Student: Which surface of the target, a bacterial ThiS family protein, does this minibinder cover?

The target sequence: MKEPVRTTMTVRVRFFAAFRQTFGGKERIFELEEGTTLGRLLERLGDSPARRDEIFAAGEAGKPPALHPHVVVMINGENASARGGWSGELRSGDTVAVFPLMGGG

The starting binder: PFEGLRRALRELRAGRLDPDRFRRIVAAAMRNLRALMRELQEIDRLPDRGRRRREREEIERAIDELIRLHAEVMRAYARARAQ

The predicted pose of the binder on its target:
């Protein structure tokens, strides 16, 4: 049986306004497995109840979370929907920007 | 880039509510945010580290101020509608 080859990629996440305090800085560098989606990355950002409450809408237990209506996510300066949204795969060198913008995008 | 938001905030605090102006301000905020993000990417390509750092910080402050003013406008609009 062949052992799977694990390939990783590097993604930068930038935070603005109140999210700098929420996430502890202006940016974080993530080393991710290739094939990781935006949604998976966002779930990793929500690693405490306070962080989850800031980026996800209230939802049912056991269901995938939805993005908080006051959050905007961009990949490389474009709205995340242009890259397949929640299910879109990230690429090495991507910059993901997360903004608290009331009313959303 | 902020004068439209500042004017909207003054008008809302004075009790003047214009739904069409509000809608336009919301749409403009997204366009302005995208424009600032594109500038940030262009700045990342500058060769001089000192200039790059200073210009990056300037754009980051502009984005933060846009977000802050937008939130103030949104809150003022919500209060005006609840009355």
């Amino acid at each position: 049986m062949k052992e799977p080859v694990r390939t990783t990629m590097t993604v930068r996440v930038r935070f603005f306004a109140a999210f700098r305090q929420t996430f502890g800085g202006k940016e974080r560098i993530f080393e991710l497995e290739e094939g990781t989606t935006l949604g998976r990355l966002l779930e990793r950002l929500g690693d405490s109840p306070a962080r989850r409450d800031e980026i996800f809408a209230a939802g049912e237990a056991g269901k995938p979370p939805a993005l908080h209506p006051h959050v905007v996510v961009m990949i490389n300066g474009e709205n995340a929907s242009a890259r397949g949204g929640w299910s879109g795969e990230l690429r090495s060198g991507d910059t993901v920007a997360v903004f608290p913008l009331m009313g959303g995008g | 880039p902020f004068e439209g938001l500042r004017r909207a905030l003054r008008e809302l605090r004075a009790g003047r509510l214009d739904p069409d102006r509000f809608r336009r301000i919301v749409a403009a905020a997204m366009r302005n945010l995208r424009a600032l993000m594109r500038e940030l990417q262009e700045i990342d390509r500058l060769p001089d580290r000192g200039r790059r750092r200073r210009e990056r910080e300037e754009i980051e402050r502009a984005i933060d101020e846009l977000i802050r003013l937008h939130a103030e406008v949104m809150r003022a609009y919500a209060r005006a509608r609840a009355q």

Tutor: Its second and third helices cover a sheet bearing target Phe16, Met74, Ala97 and Phe99, plus adjoining loops. Target Arg14, Arg20 and Lys26 border this greasy patch. All structures and binding changes here are computed predictions, not laboratory measurements.

Student: The starting design is our incumbent. What about R34L, L40I, R56Q and I67T? The original residues, respectively, touch target Met74, cover Arg14 and Phe16, approach Arg14, and meet Ala17, Phe99 and Pro100.

Tutor: This candidate underperforms badly in silico. Binder Ile40 and Thr67 only graze their partners, so lost packing is a likely cause.

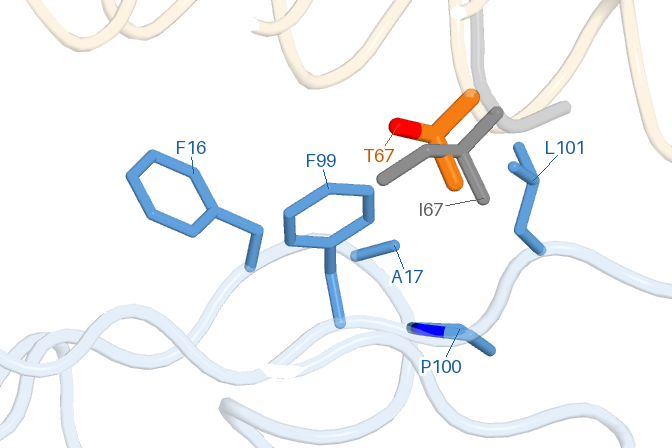
I67T, with the old side chain gray, the new one orange, and target residues, including Ala17 and Phe99, blue. Only one of the repeated predictions is pictured each time, with dashes for its possible hydrogen bonds; only those that persist from model to model count as bonds in the text.

Student: And L33V, Q41I, R56M and E57R? Binder Leu33 meets target Met74 and Phe99; the other three lie by target Asn76, Arg14 and Lys26.

Tutor: It roughly ties, so the incumbent stays. Binder Val33 loses target Met74 while binder Ile41 adds target Thr95, and such gains and losses may cancel.

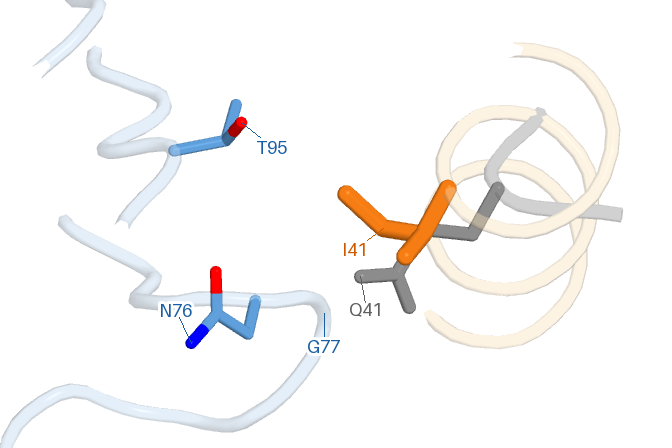
Q41I beside target Asn76 and Thr95.

Student: What of D64E with I67V? Binder Asp64 bonds to the target's Ala17 backbone and Arg20, next to binder Ile67's packing site.

Tutor: The pair underperforms. Glutamate keeps both polar links, but valine trades target Phe99 and Pro100 for Leu101. Either the longer acid or the smaller hydrophobe could be responsible.

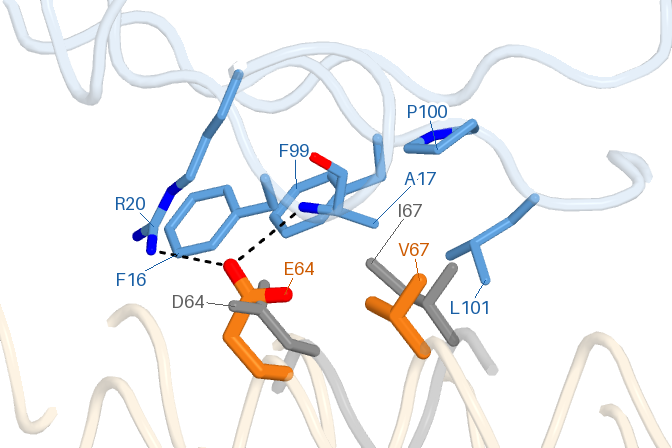
I67V and D64E near target Ala17, Arg20 and Phe99.

Student: R34A and Q41N change the residues resting on target Met74 and Asn76. What happens?

Tutor: Performance is about level, and neither is kept. Alanine only brushes the target, while asparagine hydrogen-bonds to target Arg14 and touches Thr95, perhaps compensating.

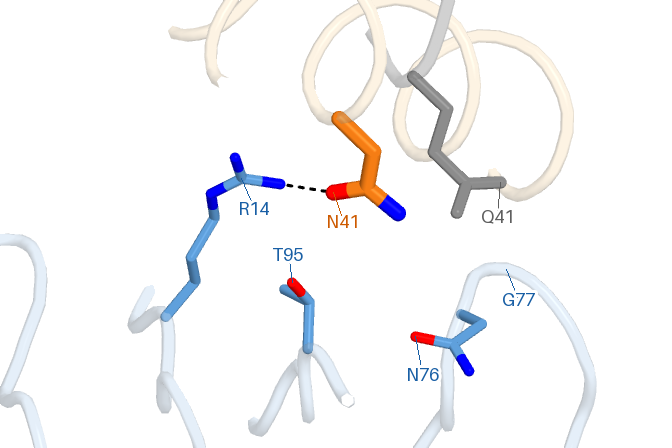
Q41N among target Arg14, Asn76 and Thr95.

Student: How about R56Q and A80Q? Binder Arg56 sits near target Arg14, and binder Ala80 has no lasting contact.

Tutor: This candidate outperforms the start in silico and becomes the incumbent, with both substitutions. Binder Gln56 skims target Arg14, and binder Gln80 stays off the interface. Removing repulsion between positive charges probably helps, although earlier candidates removed it alongside other changes without a net gain.

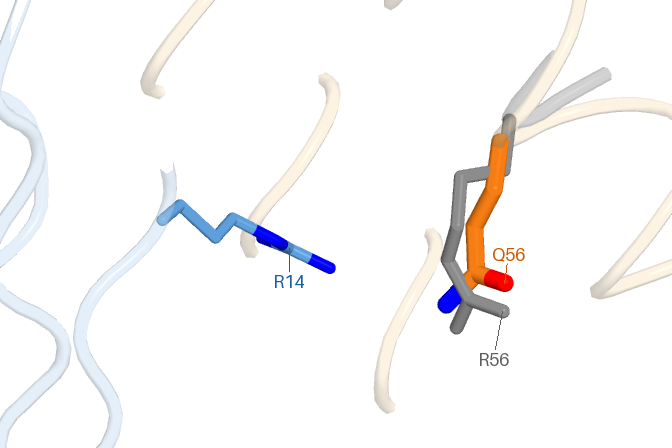
R56Q next to target Arg14.

Student: Then L33H and D44E? Binder Leu33 now touches target Met74, Phe99 and Leu101, and binder Asp44 pairs with target Arg12 and Arg14.

Tutor: It underperforms by a wide margin. Both salt bridges survive, but histidine loses target Met74. A polar ring may suit this greasy site poorly, though the longer acid could also cost something.

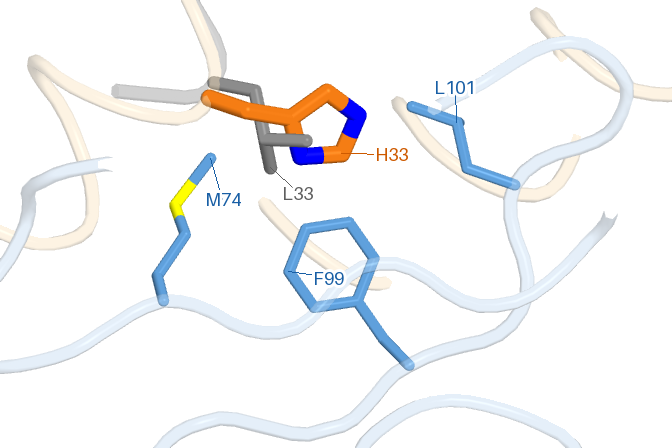
L33H against target Met74, Phe99 and Leu101.

Student: What if L33Y, at that same site, comes with M30E? Binder Met30 lies against target Leu101 and Gly105.

Tutor: Together they underperform. Glutamate makes no stable contact and tyrosine loses target Phe99, which suggests a cost from reduced hydrophobic cover.

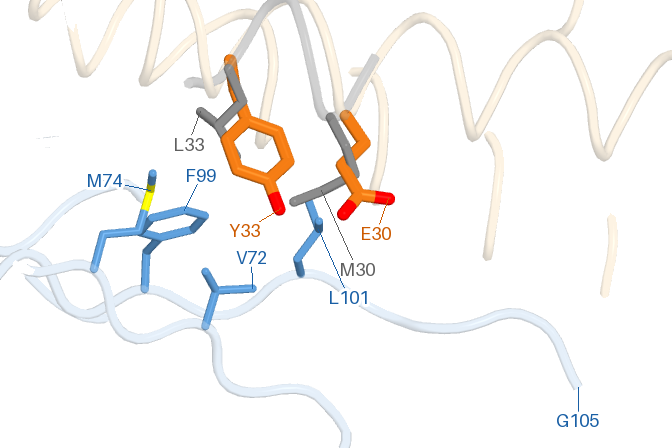
L33Y and M30E near target Met74, Phe99, Leu101 and Gly105.

Student: And L33Y with D44N, replacing the acid that bridges target Arg12 and Arg14?

Tutor: That candidate underperforms heavily. Tyrosine retains only target Leu101, and neutral asparagine cannot form the salt bridges. Since the previous candidate also carries tyrosine, the steeper drop hints that the charge matters.

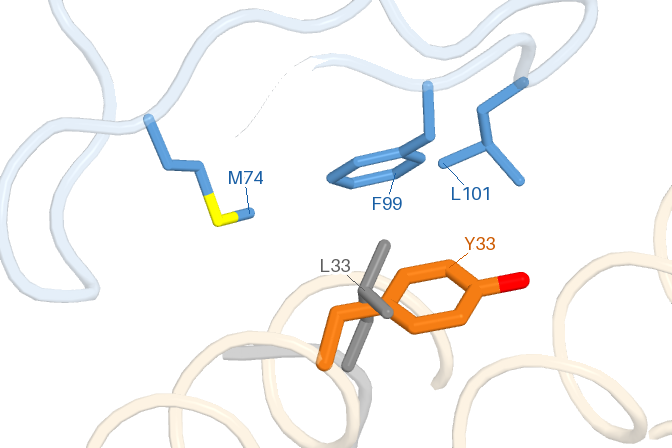
L33Y beside target Met74, Phe99 and Leu101.

Student: L33W and I63M alter that leucine and the isoleucine on target Phe16. How do they fare?

Tutor: They underperform severely in silico. Tryptophan reaches target Phe16, Met74, Ala97 and Phe99, and methionine keeps target Phe16. However, binder Met37 loses target Met74 and Phe99, so the large ring may displace its neighbour.

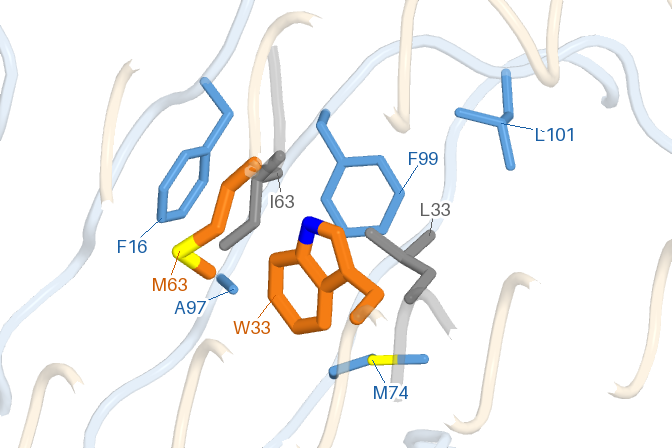
L33W and I63M with target Phe16, Met74 and Phe99.

Student: What about L33I, Q41L, D64L and I67F? The old residues meet, in order, the target's Phe99 patch, Asn76, Ala17 and Arg20, and Ala17 and Phe99.

Tutor: This set greatly underperforms, and no reliable binding arrangement emerges. Losing polar links while adding bulk could explain it, but there are no trustworthy contacts to check.

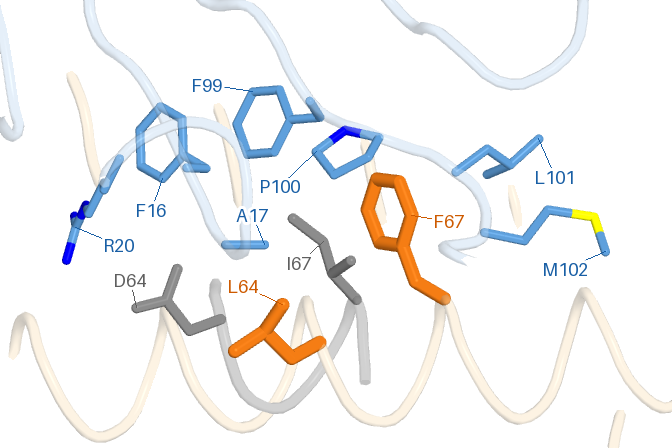
I67F and D64L near target Ala17, Arg20 and Phe99.

Student: And Q41N, E60Q, D64W and H70F? Those positions engage target Asn76, Lys26, Ala17 and Arg20, and Leu101.

Tutor: The candidate falls far behind, with its placement uncertain. Removing the acids that pair with target Lys26 and Arg20 is one plausible cause.

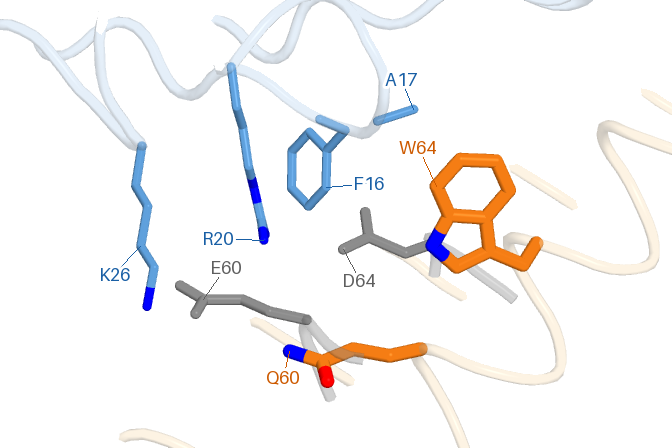
D64W and E60Q by target Arg20 and Lys26.

Student: How do L40R, Q56W, I67M and M74W do? The first two positions adjoin target Arg14, the third target Ala17 and Phe99, and binder Met74 touches target Met102.

Tutor: They underperform sharply, leaving no dependable pose. A new positive charge near target Arg14 might repel it, and the tryptophans might crowd the interface.

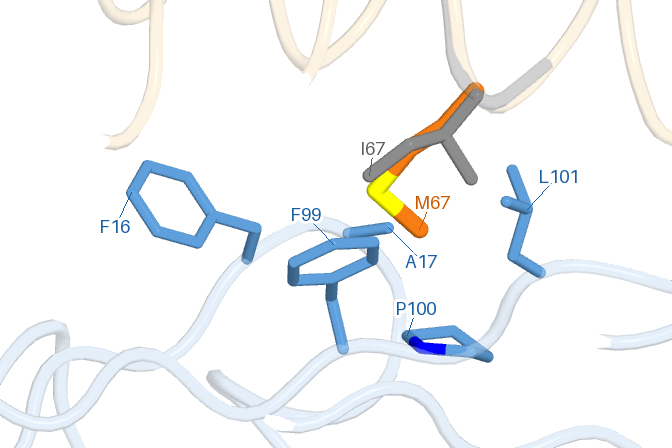
I67M, overlaid on the earlier design's pose, near target Ala17 and Phe99.

Student: What of M30I, E60V, I63L and H70R? Binder Met30 and His70 touch target Leu101, while the other two meet target Lys26 and Phe16.

Tutor: In silico, this underperforms by a long way. Valine and leucine contact target Phe16, and arginine bonds to the target's Met102 backbone. The lost salt bridge to target Lys26 and looser packing at binder position 30 may outweigh that.

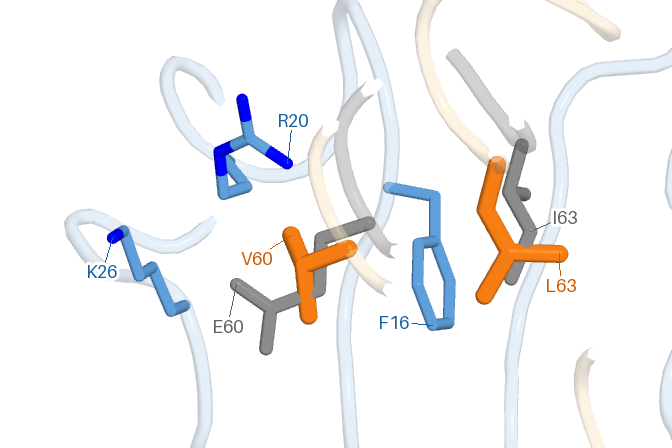
E60V and I63L around target Phe16 and Lys26.

Student: And R34L with A71R, where the old residues lean on target Met74 and graze target Met102?

Tutor: This pairing underperforms. Leucine keeps target Met74 and arginine settles against target Met102, so the packing doesn't explain it. Binder Arg49 now nears target Arg12, possibly adding repulsion.

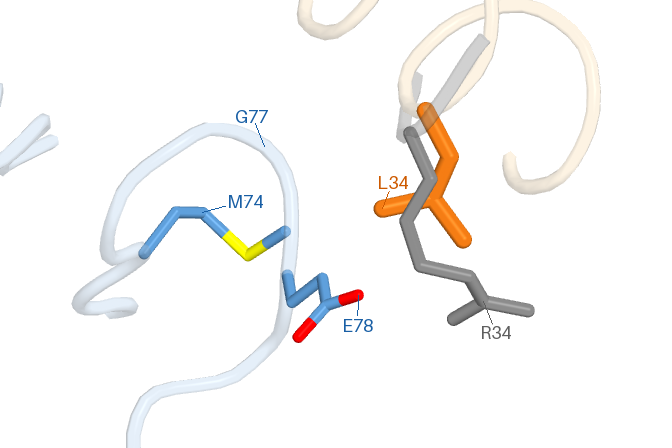
R34L beside target Met74, Gly77 and Glu78.

Student: E60K and I67K replace the partners of target Lys26 and of target Ala17 and Phe99. What follows?

Tutor: The candidate underperforms drastically and has no convincing placement. Presumably one lysine faces a like charge, while the other would bury a charge against nonpolar surface.

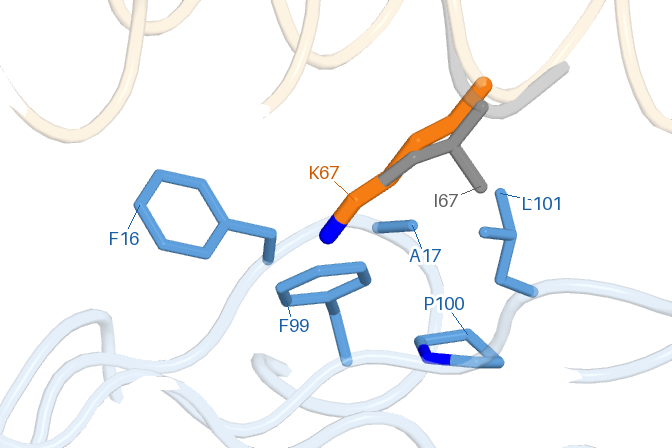
I67K, overlaid on the earlier design's pose, near target Ala17 and Phe99.

Student: What about L40E, D44A, E60D and I63W? Both original hydrophobes cover target Phe16, and the acids pair with target Arg12, Arg14 and Lys26.

Tutor: It underperforms markedly, and the complex is too uncertain to read. Packing and charge pairing may be disrupted together.

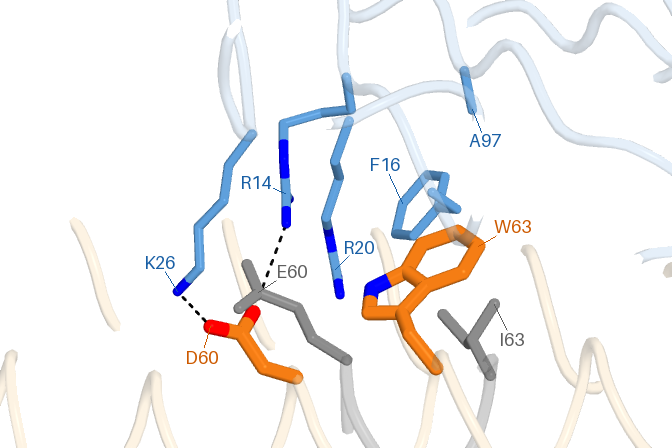
E60D and I63W near target Phe16 and Lys26.

Student: And R45H, R68Y, H70Q and M74R? Neither old arginine has a steady partner; binder His70 touches target Leu101, and binder Met74 touches target Met102.

Tutor: This candidate outperforms the incumbent in silico, so all four are carried forward. Binder Tyr68 gains target Ala17, binder Gln70 and Arg74 lie against target Leu101, and binder His45 stays free. Broader coverage of the target's loops may help, but no substitution is isolated.

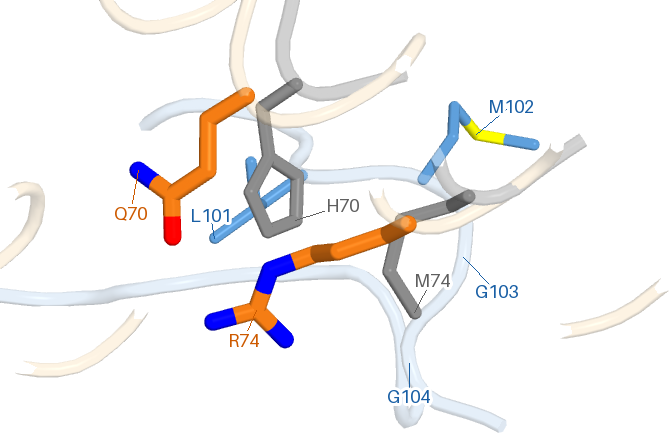
M74R and H70Q alongside target Leu101 and Met102.

Student: How about L40E and E60G? The leucine covers target Arg14 and Phe16, and the glutamate pairs with target Lys26.

Tutor: Against the new incumbent, it underperforms. Binder Glu40 keeps both contacts and adds a salt bridge to target Arg14, but the link to target Lys26 disappears. Glycine may also loosen the helix.

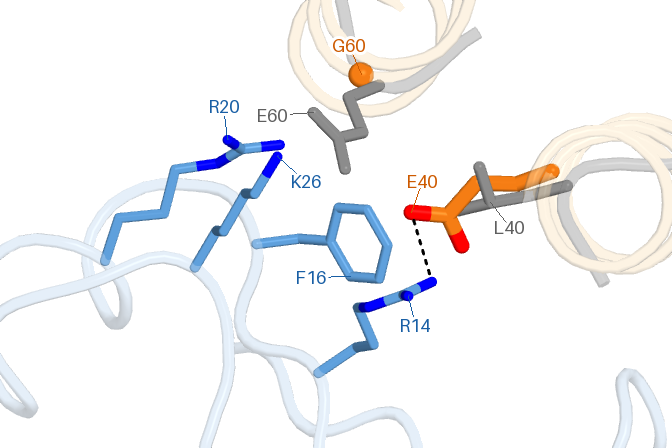
L40E and E60G with target Arg14, Phe16 and Lys26.

Student: And I67V with R75L? The isoleucine meets target Phe16, Ala17 and Phe99; the arginine skims target Met102 and Gly103.

Tutor: The result is essentially unchanged, and the incumbent stands. Leucine remains peripheral, while valine touches target Ala17, Phe99, Pro100 and Leu101. Valine seems tolerable here, so its earlier setback may reflect D64E or different surroundings.

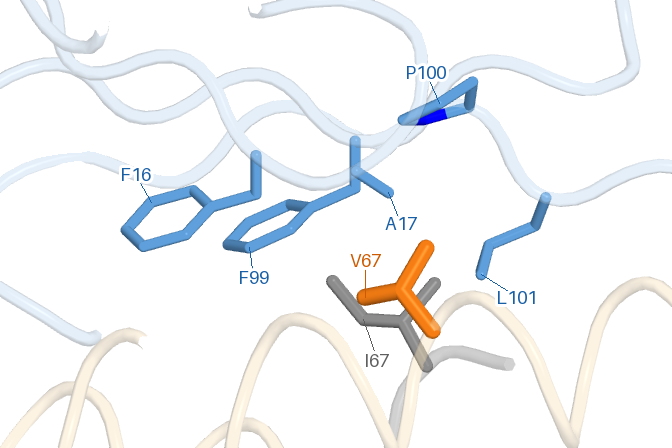
I67V among target Ala17, Phe99, Pro100 and Leu101.

Student: Which design comes out best overall?

Tutor: The one carrying R56Q and A80Q plus R45H, R68Y, H70Q and M74R. It far outperforms the start in silico, with a confidently predicted interface.

Its sequence: PFEGLRRALRELRAGRLDPDRFRRIVAAAMRNLRALMRELQEIDHLPDRGRRRREQEEIERAIDELIYLQAEVRRAYARQRAQ

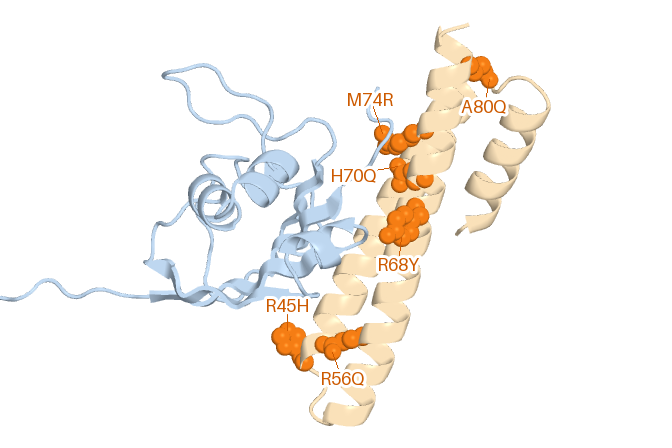
The final complex, with the target pale blue, the binder pale orange and side chains changed from the start as orange spheres.

Student: So what does this target want from a binder?

Tutor: The predictions favor medium-sized hydrophobes, binder Leu33, Met37, Leu40, Ile63 and Ile67, over the patch around target Phe16 and Phe99. Around these they favor acids: binder Asp44 for target Arg12 and Arg14, binder Glu60 for target Lys26, and binder Asp64 for target Arg20 and the Ala17 backbone.

The best model also has neutral Gln56 on the binder near target Arg14, and binder Tyr68, Gln70 and Arg74 along the target's loops, while binder position 41 appears adaptable. Although the evidence comes from combined substitutions, the predictions argue against rings at binder position 33, polar or charged residues at 67, removing those acids, and placing positive charge beside the target's basic rim.